The surface of the DUF6894 domain-containing protein from Methylobacteriaceae that this nanobody covers combines a greasy patch with charged and polar groups. It is built from helices, a stretch of strand and the neighboring loops. All structures and binding outcomes described here were computed from predicted models, and none has been measured.

Target sequence: MPRYYFDIDDSISIHDEQGQDFSDSAAAQAEAFRRAAVYGGDPANLEKSGVIVVTVRDGPDSVVVRVRLICQVDDRKPGAGANSGVQGSMPHVA

Starting nanobody sequence: DVQLQASGGGSVQAGGSLRLSCVASQNISSFDDLGWYRQVPGSQRERVALILFNMIAYAGSVEGRFTISRDNAKNSIYLQMNNLKPEDSAVYYCRAMDSREYWGQGTQVTVSS

The two are predicted to dock like this:
Amino acid sequence: MPRYYFDIDDSISIHDEQGQDFSDSAAAQAEAFRRAAVYGGDPANLEKSGVIVVTVRDGPDSVVVRVRLICQVDDRKPGAGANSGVQGSMPHVA
Amino acid sequence: DVQLQASGGGSVQAGGSLRLSCVASQNISSFDDLGWYRQVPGSQRERVALILFNMIAYAGSVEGRFTISRDNAKNSIYLQMNNLKPEDSAVYYCRAMDSREYWGQGTQVTVSS
Repeated sequence: MPRYYFDIDDSISIHDEQGQDFSDSAAAQAEAFRRAAVYGGDPANLEKSGVIVVTVRDGPDSVVVRVRLICQVDDRKPGAGANSGVQGSMPHVA
Repeated sequence: DVQLQASGGGSVQAGGSLRLSCVASQNISSFDDLGWYRQVPGSQRERVALILFNMIAYAGSVEGRFTISRDNAKNSIYLQMNNLKPEDSAVYYCRAMDSREYWGQGTQVTVSS
């Protein structure tokens, strides 16, 4: 019955204006995991961002949970331990 | 397997409009991720417009000029492209994604000044 909203942030931000009804916040969290997996499994997204965040809201500024999916490519043994697409820094985390 | 057929490309002068269509062999309501992408020779294919779950997003370069939509009854997604610019010239591909991705064959858009 309560309505939850699922914003997706990576290199761009997608704000959910429509939402979807779930029985409770646990059900909404499960859907957020599913959306993070779908979005993160998309080959078009894999190389563009190191972090994908799905933010579950139950109101305009009311965050219930955030799901972070972190993609880190660890190239074999460069002299610096750098990750592919990351310039020797720790992966960015939101 | 899902088949996607893109159409509606062509040549147009700058400032013109085109409407791309993409027809799917299955109901598009089963896809969480529907989109239009474009590619110029020698470049990566770039995302232009996206319907993700129930959300719509655009590349910044086309926002305000392009509109993505779908018609579940016709198993179709569309890209209305207004105020076209020469830099919009590319092959446009529609895409549907569930656990696997499916691509249309592409349709050429050529915008002359």

Residues are numbered sequentially along each chain, so nanobody positions do not follow an antibody numbering scheme. On the target, the covered surface included Ile8 on a strand, Ile14, Asp16, Gly19 and Asp42 in loops, and Arg34, Arg35, Val38, Tyr39 and Asn45 in helices.

In the starting model, Asp32 in CDR1 of the binder formed a salt bridge with target Arg34, while its neighbor Asp33 lay close to Asp42, a residue of like charge. In CDR2, Leu52 packed against Ile8 and Tyr39, Phe53 against Ile8, Arg35 and Val38, Met55 against Ile8, Ile14 and Asp16, and Ala57 against Ile14. The Asn54 side chain hydrogen-bonded to the backbone of Gly19. In CDR3, Arg95 formed a salt bridge with Asp42, Met97 packed against the same residue, and Glu101 sat near it with like charge. Framework Arg47 hydrogen-bonded to Asn45.

Each design below altered the working design, which was replaced only when a new design was predicted to be better.

### Design 1: A57W/M97G

One substitution fell in CDR2 and the other in CDR3. Ala57 had packed against target Ile14, and Met97 against target Asp42. The prediction put this design level with the working design, which was retained. Trp57 reached both Ile12 and Ile14, Gly97 had no steady target contact, and the pose shifted. A larger nonpolar surface at 57 may have offset the side chain lost at 97, but the pair cannot be separated.

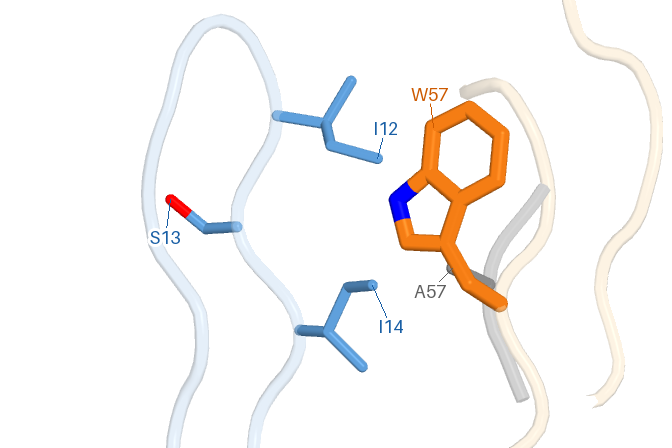
Close-up of A57W, with the old side chain in gray, the new one in orange and target residues Ile12, Ser13 and Ile14 in blue. Throughout, dashed lines are the polar contacts of just the one model drawn; the text goes by what most predictions agree on, which may be fewer bonds.

### Design 2: E101D

Glu101, in CDR3, had been near target Asp42, with both side chains negatively charged. Its substitution by aspartate shortened the side chain and kept the charge. The design came out behind in the prediction, and the working design stood. The model did not place the variant confidently, so its contacts could not be read and do not explain the drop.

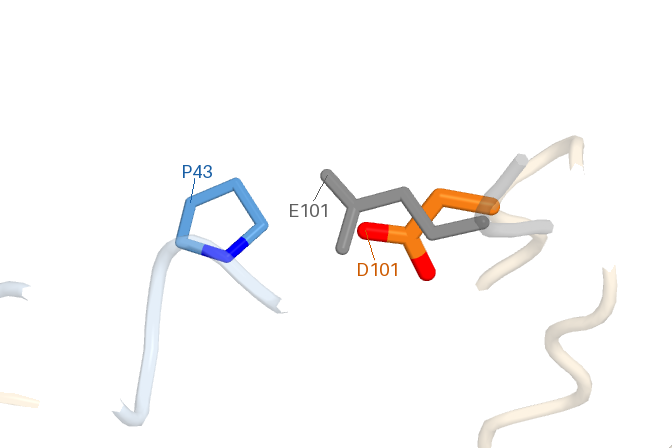
Close-up of E101D near target residue Pro43.

### Design 3: F53K

Phe53 sits in CDR2, where its aromatic ring had packed against target Ile8, Arg35 and Val38. Lysine replaced it. This design was predicted to fall far behind, and the working design was unchanged. No reliable placement was obtained for Lys53. A likely reason is that a charged side chain is a poor substitute for a nonpolar ring beside Ile8 and Val38.

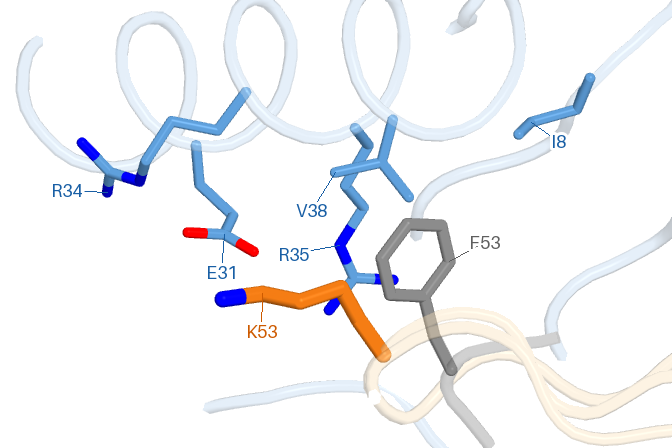
Close-up of F53K, with target residues Ile8, Arg34, Arg35 and Val38 among those drawn.

### Design 4: F53E

The same phenylalanine, with the same contacts to Ile8, Arg35 and Val38, was replaced by glutamate, which carries the opposite charge to lysine. Again the prediction placed the design far behind, and it was not carried forward. The variant had no trustworthy pose. Even with arginines nearby, a negative charge did not make up for the lost ring, which suggests that nonpolar character matters here more than the sign of a charge.

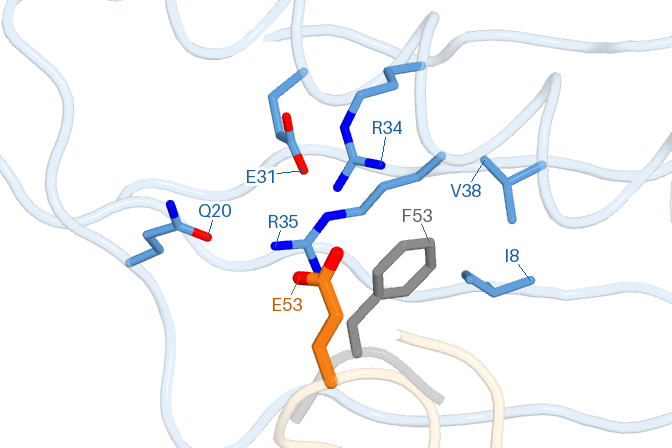
Close-up of F53E, laid onto the earlier design's pose, with target residues Ile8, Arg34, Arg35 and Val38 among those drawn.

### Design 5: D32E/I56K

Asp32 in CDR1 had held a salt bridge with target Arg34. Ile56 in CDR2 had made no steady contact with the target. Together, the substitutions came out ahead in the prediction, and this became the working design. Glu32 kept the salt bridge, now from a longer side chain, and Lys56 only grazed Ile14. The contacts changed too little to show which substitution mattered, or why.

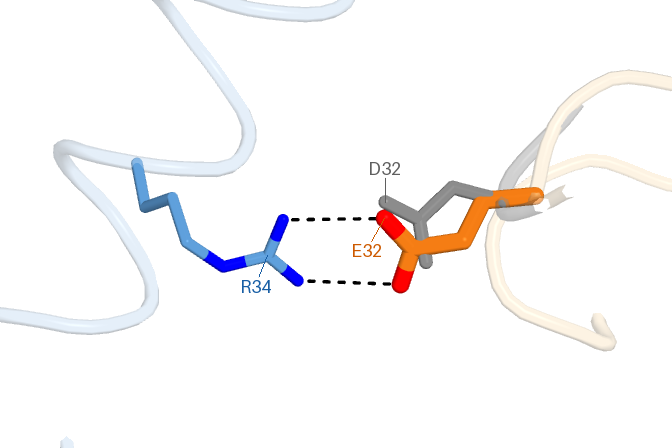
Close-up of D32E beside target residue Arg34.

### Design 6: L52Y/M55I

Both positions lie in CDR2. In the working design, Leu52 packed against target Tyr39, and Met55 against Ile8, Ile14 and Asp16. The double substitution was predicted to be far behind, so the working design remained in place. Neither new side chain was confidently positioned. Tyrosine's bulk and polar hydroxyl may have suited position 52 poorly, but the effect of isoleucine at 55 cannot be told apart from it.

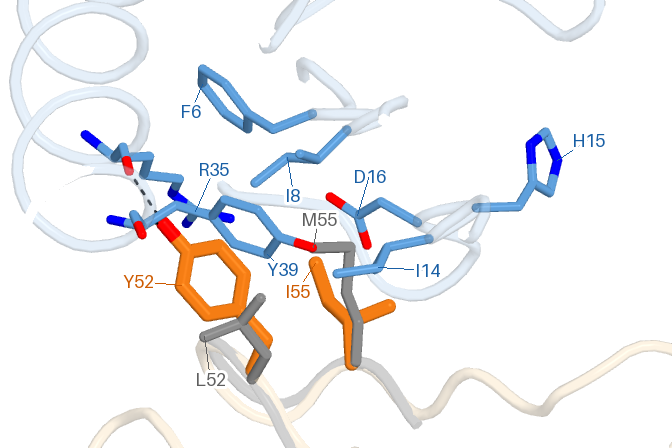
Close-up of L52Y and M55I, with target residues Ile8, Ile14, Asp16 and Tyr39 among those drawn.

### Design 7: D33E

Asp33, in CDR1, had been close to target Asp42, another acid. Glutamate lengthened the side chain without changing its charge. The prediction ranked the result behind the working design, which was kept. Glu33 was still near Asp42 with like charge, so the listed contacts do not account for the loss. The longer acid may simply have fitted less well.

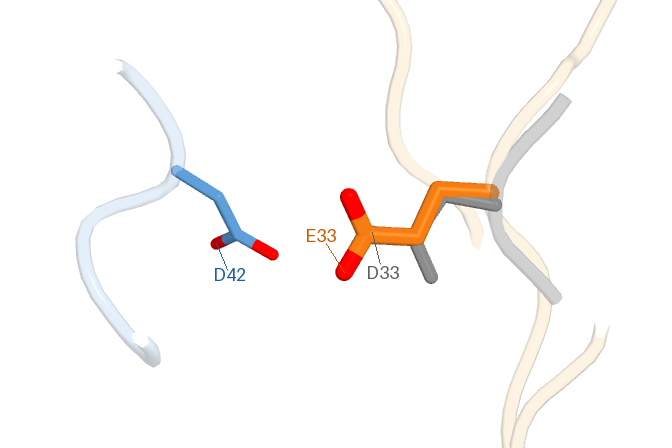
Close-up of D33E near target residue Asp42.

### Design 8: F31I/M55S

Phe31 in CDR1 had no steady target contact, whereas Met55 in CDR2 packed against target Ile8, Ile14 and Asp16. With both replaced, the design moved ahead in the prediction and became the working design. Ile31 still made no steady contact, and Ser55 touched Ile14, His15 and Asp16 only lightly. Nearby, the Asn54 side chain gained hydrogen bonds to Asp16 and Arg35. The smaller serine may have left Asn54 freer to make them, though the two substitutions were not tested apart.

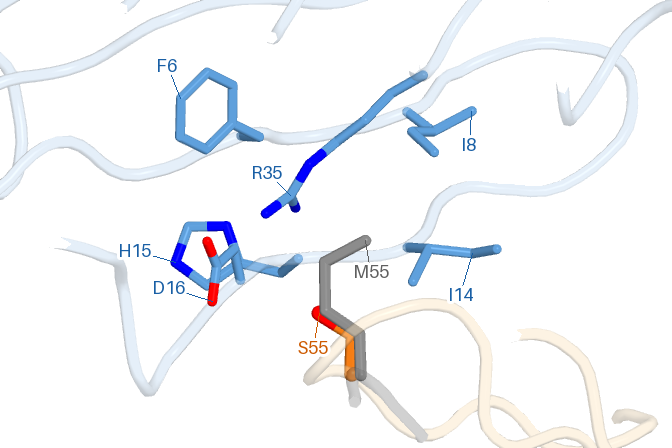
Close-up of M55S, with target residues Ile8, Ile14, His15 and Asp16 among those drawn.

### Design 9: E32Y/A57Y

Glu32 in CDR1 had formed the salt bridge with target Arg34, and Ala57 in CDR2 had packed against Ile14. Tyrosine took both places. The design finished far behind in the prediction and was set aside. No dependable pose emerged for either tyrosine. Losing the negative charge that faced Arg34 is a plausible contributor, but the share due to position 57 is unknown.

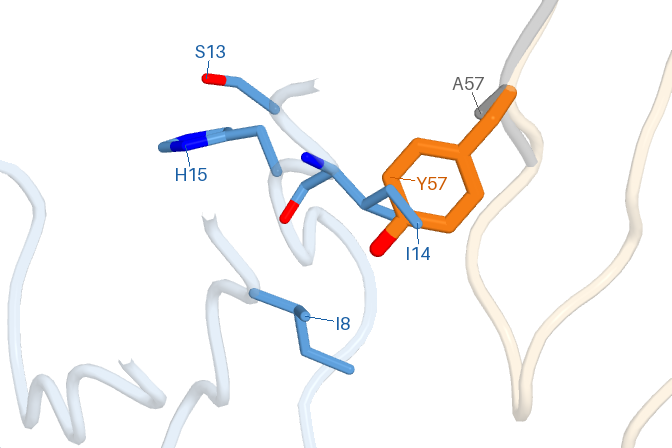
Close-up of A57Y, laid onto the earlier design's pose, with target residues Ile8, Ser13, Ile14 and His15.

### Design 10: F53L/N54T

These neighbors sit in CDR2. Phe53 had packed against target Ile8, Arg35 and Val38. The Asn54 side chain had hydrogen-bonded to Asp16, Arg35 and the backbone of Gly19, and had packed against Gln18. This pairing was predicted to be far behind, leaving the working design as it was. Leu53 kept only Arg35. Thr54 retained its contacts with Asp16, Arg35 and Gln18 but not the bond to Gly19, while the Ser55 side chain gained a hydrogen bond to the backbone of Phe6. The smaller, non-aromatic side chain at 53 probably covered less of the greasy patch, although N54T may also have contributed.

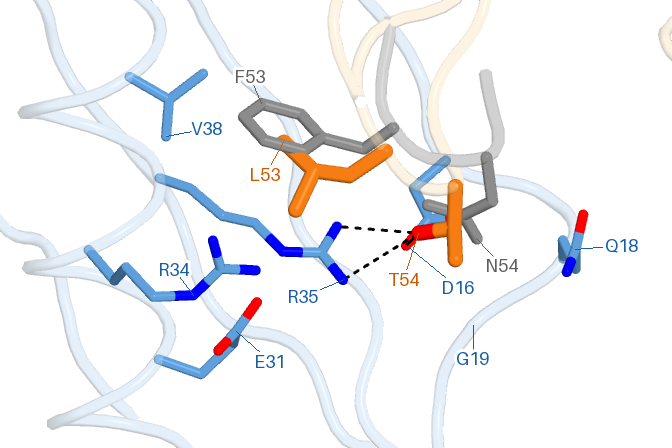
Close-up of F53L and N54T, with target residues Asp16, Gln18, Gly19, Arg35 and Val38 among those drawn.

### Design 11: N54Y

Asn54 was changed alone, from the same set of contacts with Asp16, Arg35, Gln18 and the Gly19 backbone. With tyrosine there, the design was behind in the prediction, and the working design was retained. Tyr54 made only slight contact with Gln18. The likely cost was the loss of a compact polar side chain that had bonded to several target groups.

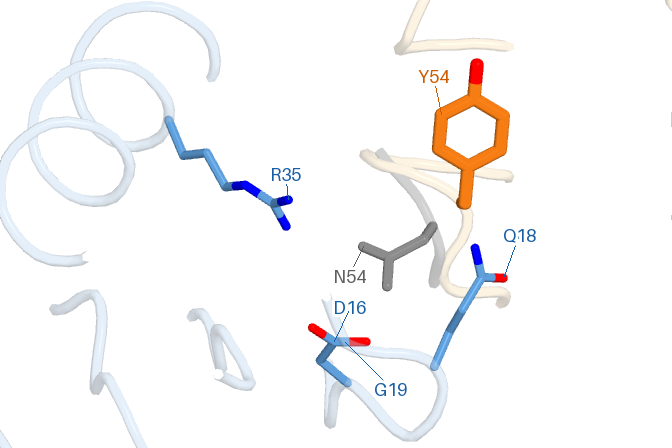
Close-up of N54Y, with target residues Asp16, Gln18, Gly19 and Arg35.

### Design 12: L52I

Leu52, in CDR2, had packed against target Ile8 and Tyr39. Isoleucine has the same size and nonpolar character but branches closer to the backbone. This single substitution put the design far ahead in the prediction, and it became the working design. Ile52 packed against Ile14 and Tyr39. The different branching may fit this spot better, but the exchange of Ile8 for Ile14 does not by itself explain so large a gain.

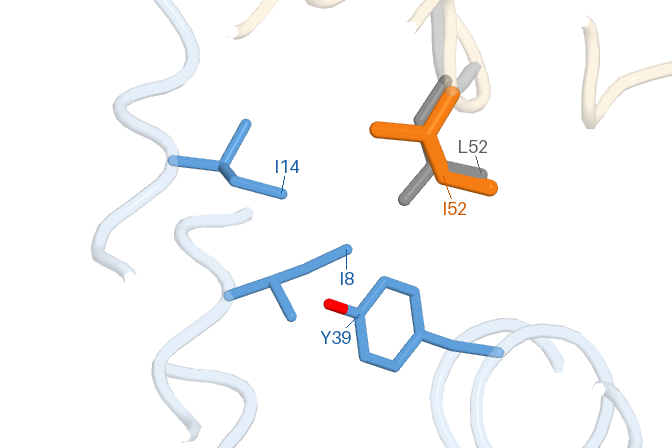
Close-up of L52I, with target residues Ile8, Ile14 and Tyr39.

### Design 13: I52L/F53L

Position 52 returned to leucine, giving up an isoleucine that had packed against target Ile14 and Tyr39. Alongside it, Phe53 lost its ring, which had packed against Ile8, Arg35 and Val38. The prediction set this design far behind the working design, which stayed in use. Leu52 touched Tyr39, and Leu53 touched Arg35 and Val38. Asn54 lost its contacts with Asp16, Gln18 and Arg35. Poorer nonpolar packing may have disturbed the polar contacts next to it, but the two leucines cannot be judged separately.

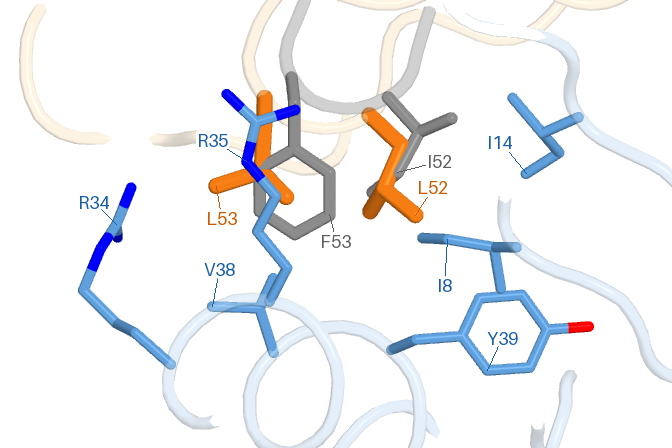
Close-up of I52L and F53L, with target residues Ile8, Ile14, Arg35, Val38 and Tyr39 among those drawn.

### Design 14: F53L/S55A

Here F53L was paired with a change at Ser55, also in CDR2, which had lightly touched target Ile14, His15 and Asp16. Phe53 had its usual contacts with Ile8, Arg35 and Val38. The design came out far behind in the prediction and was not adopted. Leu53 held Arg35 and Val38 but not Ile8, Ala55 packed against Ile14, and Ile52 lost its own contact with Ile14. Reduced nonpolar coverage at 53 is a reasonable explanation, with an unknown part played by the loss of serine's hydroxyl.

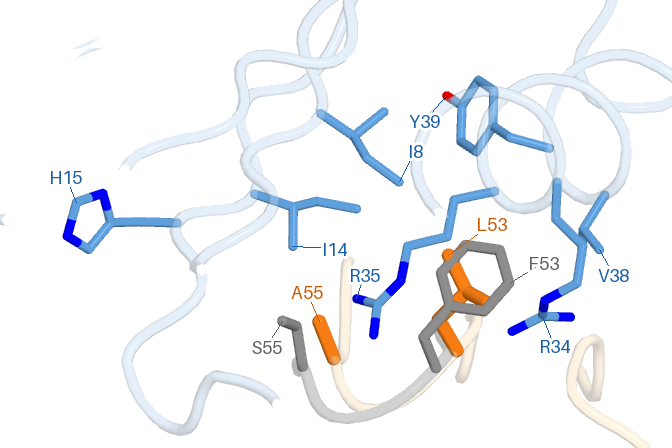
Close-up of F53L and S55A, with target residues Ile8, Ile14, His15, Arg35 and Val38 among those drawn.

### Design 15: I52F/S55K

Ile52 had packed against target Ile14 and Tyr39, while Ser55 made light contact with Ile14, His15 and Asp16. Both CDR2 side chains were replaced by larger ones. In the prediction the design dropped far behind, and the working design was kept. Neither Phe52 nor Lys55 had a confident position. Added bulk may have been hard to fit, but the pair leaves open which residue was responsible.

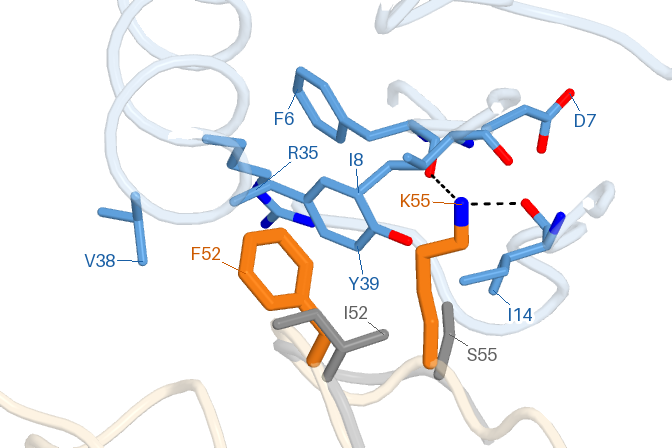
Close-up of I52F and S55K, with target residues Ile8, Ile14, Val38 and Tyr39 among those drawn.

### Design 16: D33N/A57S

Asp33 in CDR1 had sat near target Asp42 with like charge, and Ala57 in CDR2 had packed against Ile14. The two substitutions left the design roughly even with the working design in the prediction, so no replacement was made. Asn33 hydrogen-bonded to Asp42, and Ser57 still packed against Ile14. Removing the like charge might be expected to help, yet no net gain was predicted, and the contacts do not show why.

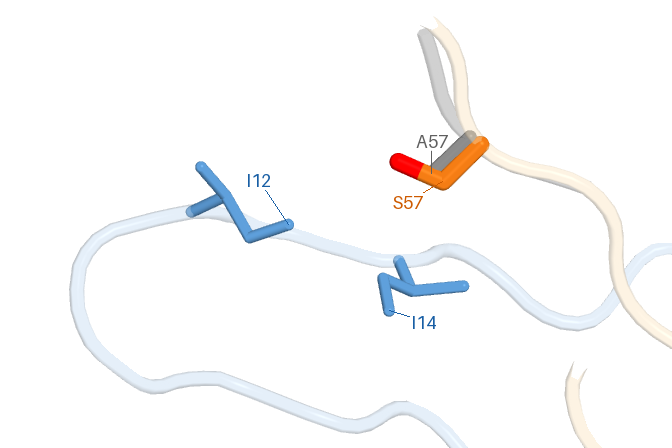
Close-up of A57S, with target residues Ile12 and Ile14.

### Design 17: E32T

Glu32, in CDR1, had formed a salt bridge with target Arg34. Threonine is shorter and uncharged. On its own, this substitution sent the design far behind in the prediction, and the working design was unaltered. Thr32 made only faint contact with Val38. The loss of a negative charge opposite Arg34 is the likely reason.

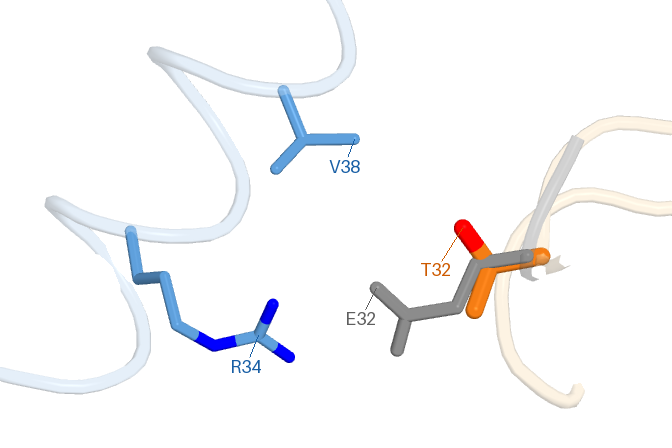
Close-up of E32T, with target residues Arg34 and Val38.

### Design 18: F53Y

Phe53 had packed against target Ile8, Arg35 and Val38. Tyrosine kept the aromatic ring and added a hydroxyl. Even so, the design was predicted to be far behind, and it was not carried forward. Tyr53 kept Arg35 and Val38 but lost Ile8, which Ile52 now contacted instead. The salt bridge from Glu32 to Arg34 and the hydrogen bond from Asn54 to Arg35 also disappeared. The added polar group probably suited the greasy surroundings poorly.

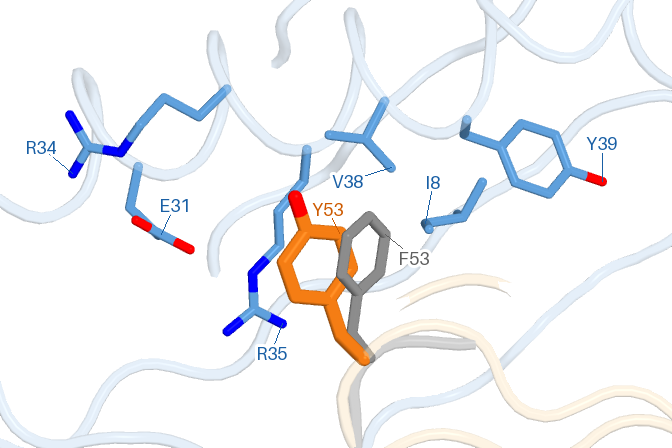
Close-up of F53Y, with target residues Ile8, Arg34, Arg35, Val38 and Tyr39 among those drawn.

### Design 19: E32D/S55M

Glu32 in CDR1 had bridged to target Arg34, and Ser55 in CDR2 had lightly touched Ile14, His15 and Asp16. Both positions went back to their starting residues. The design came out behind in the prediction, and the working design stood. Asp32 preserved the salt bridge, and Met55 packed against Ile8, Ile14 and Asp16, but Asn54 lost its contacts with Asp16, Gln18 and Arg35. The bulkier methionine may have crowded Asn54, though the shorter acid changed at the same time.

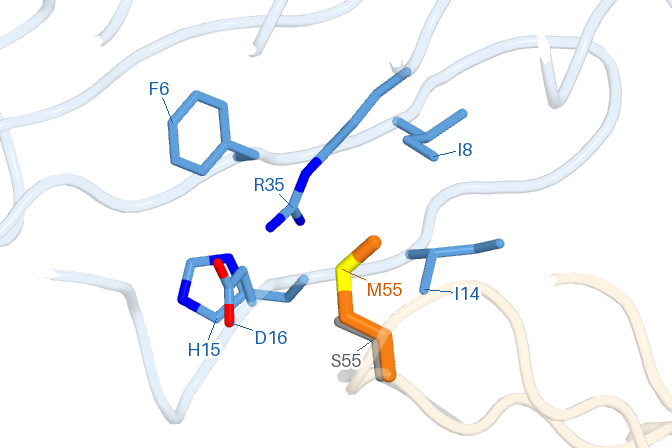
Close-up of S55M, with target residues Ile8, Ile14, His15 and Asp16 among those drawn.

### Overall best design

The best design overall was the one reached with L52I. It differed from the starting nanobody by F31I/D32E/L52I/M55S/I56K and was predicted to be far ahead of it.

Final nanobody sequence: DVQLQASGGGSVQAGGSLRLSCVASQNISSIEDLGWYRQVPGSQRERVALIIFNSKAYAGSVEGRFTISRDNAKNSIYLQMNNLKPEDSAVYYCRAMDSREYWGQGTQVTVSS

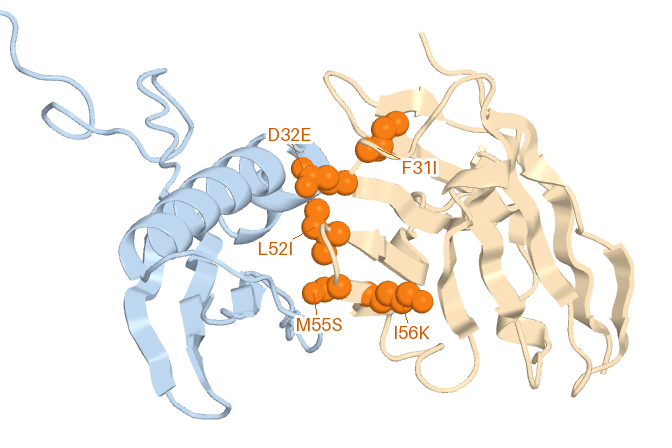
The whole final complex, with the target in pale blue, the binder in pale orange and the side chains that differ from the start as orange spheres.

### What this target wants from a binder

The predictions favor a nonpolar CDR2 core flanked by well-placed polar and charged groups. Position 53 needs phenylalanine, to cover target Ile8, Arg35 and Val38. Lysine, glutamate and tyrosine each cost a great deal when tested alone, and leucine appeared only in pairs that did badly. Position 52 favors isoleucine against Ile14 and Tyr39. Its advantage over leucine was isolated, while the evidence against tyrosine and phenylalanine there comes from double substitutions.

Position 32 needs an acid facing Arg34. Losing it to threonine was very costly, but the preference for glutamate over aspartate is less certain because other residues changed too. Position 54 suits asparagine, which can bond to Asp16 and Arg35, and tyrosine is best avoided. A small serine at 55 appears to support those bonds, although its effect was never isolated.

Position 57, beside Ile14, is less clear: tryptophan and serine appeared in pairs that roughly broke even, and tyrosine in one that did badly. Near Asp42, Arg95 offers a matching positive charge. Lengthening Asp33 or shortening Glu101 was unfavorable, and replacing Asp33 with asparagine, together with A57S, brought no predicted gain.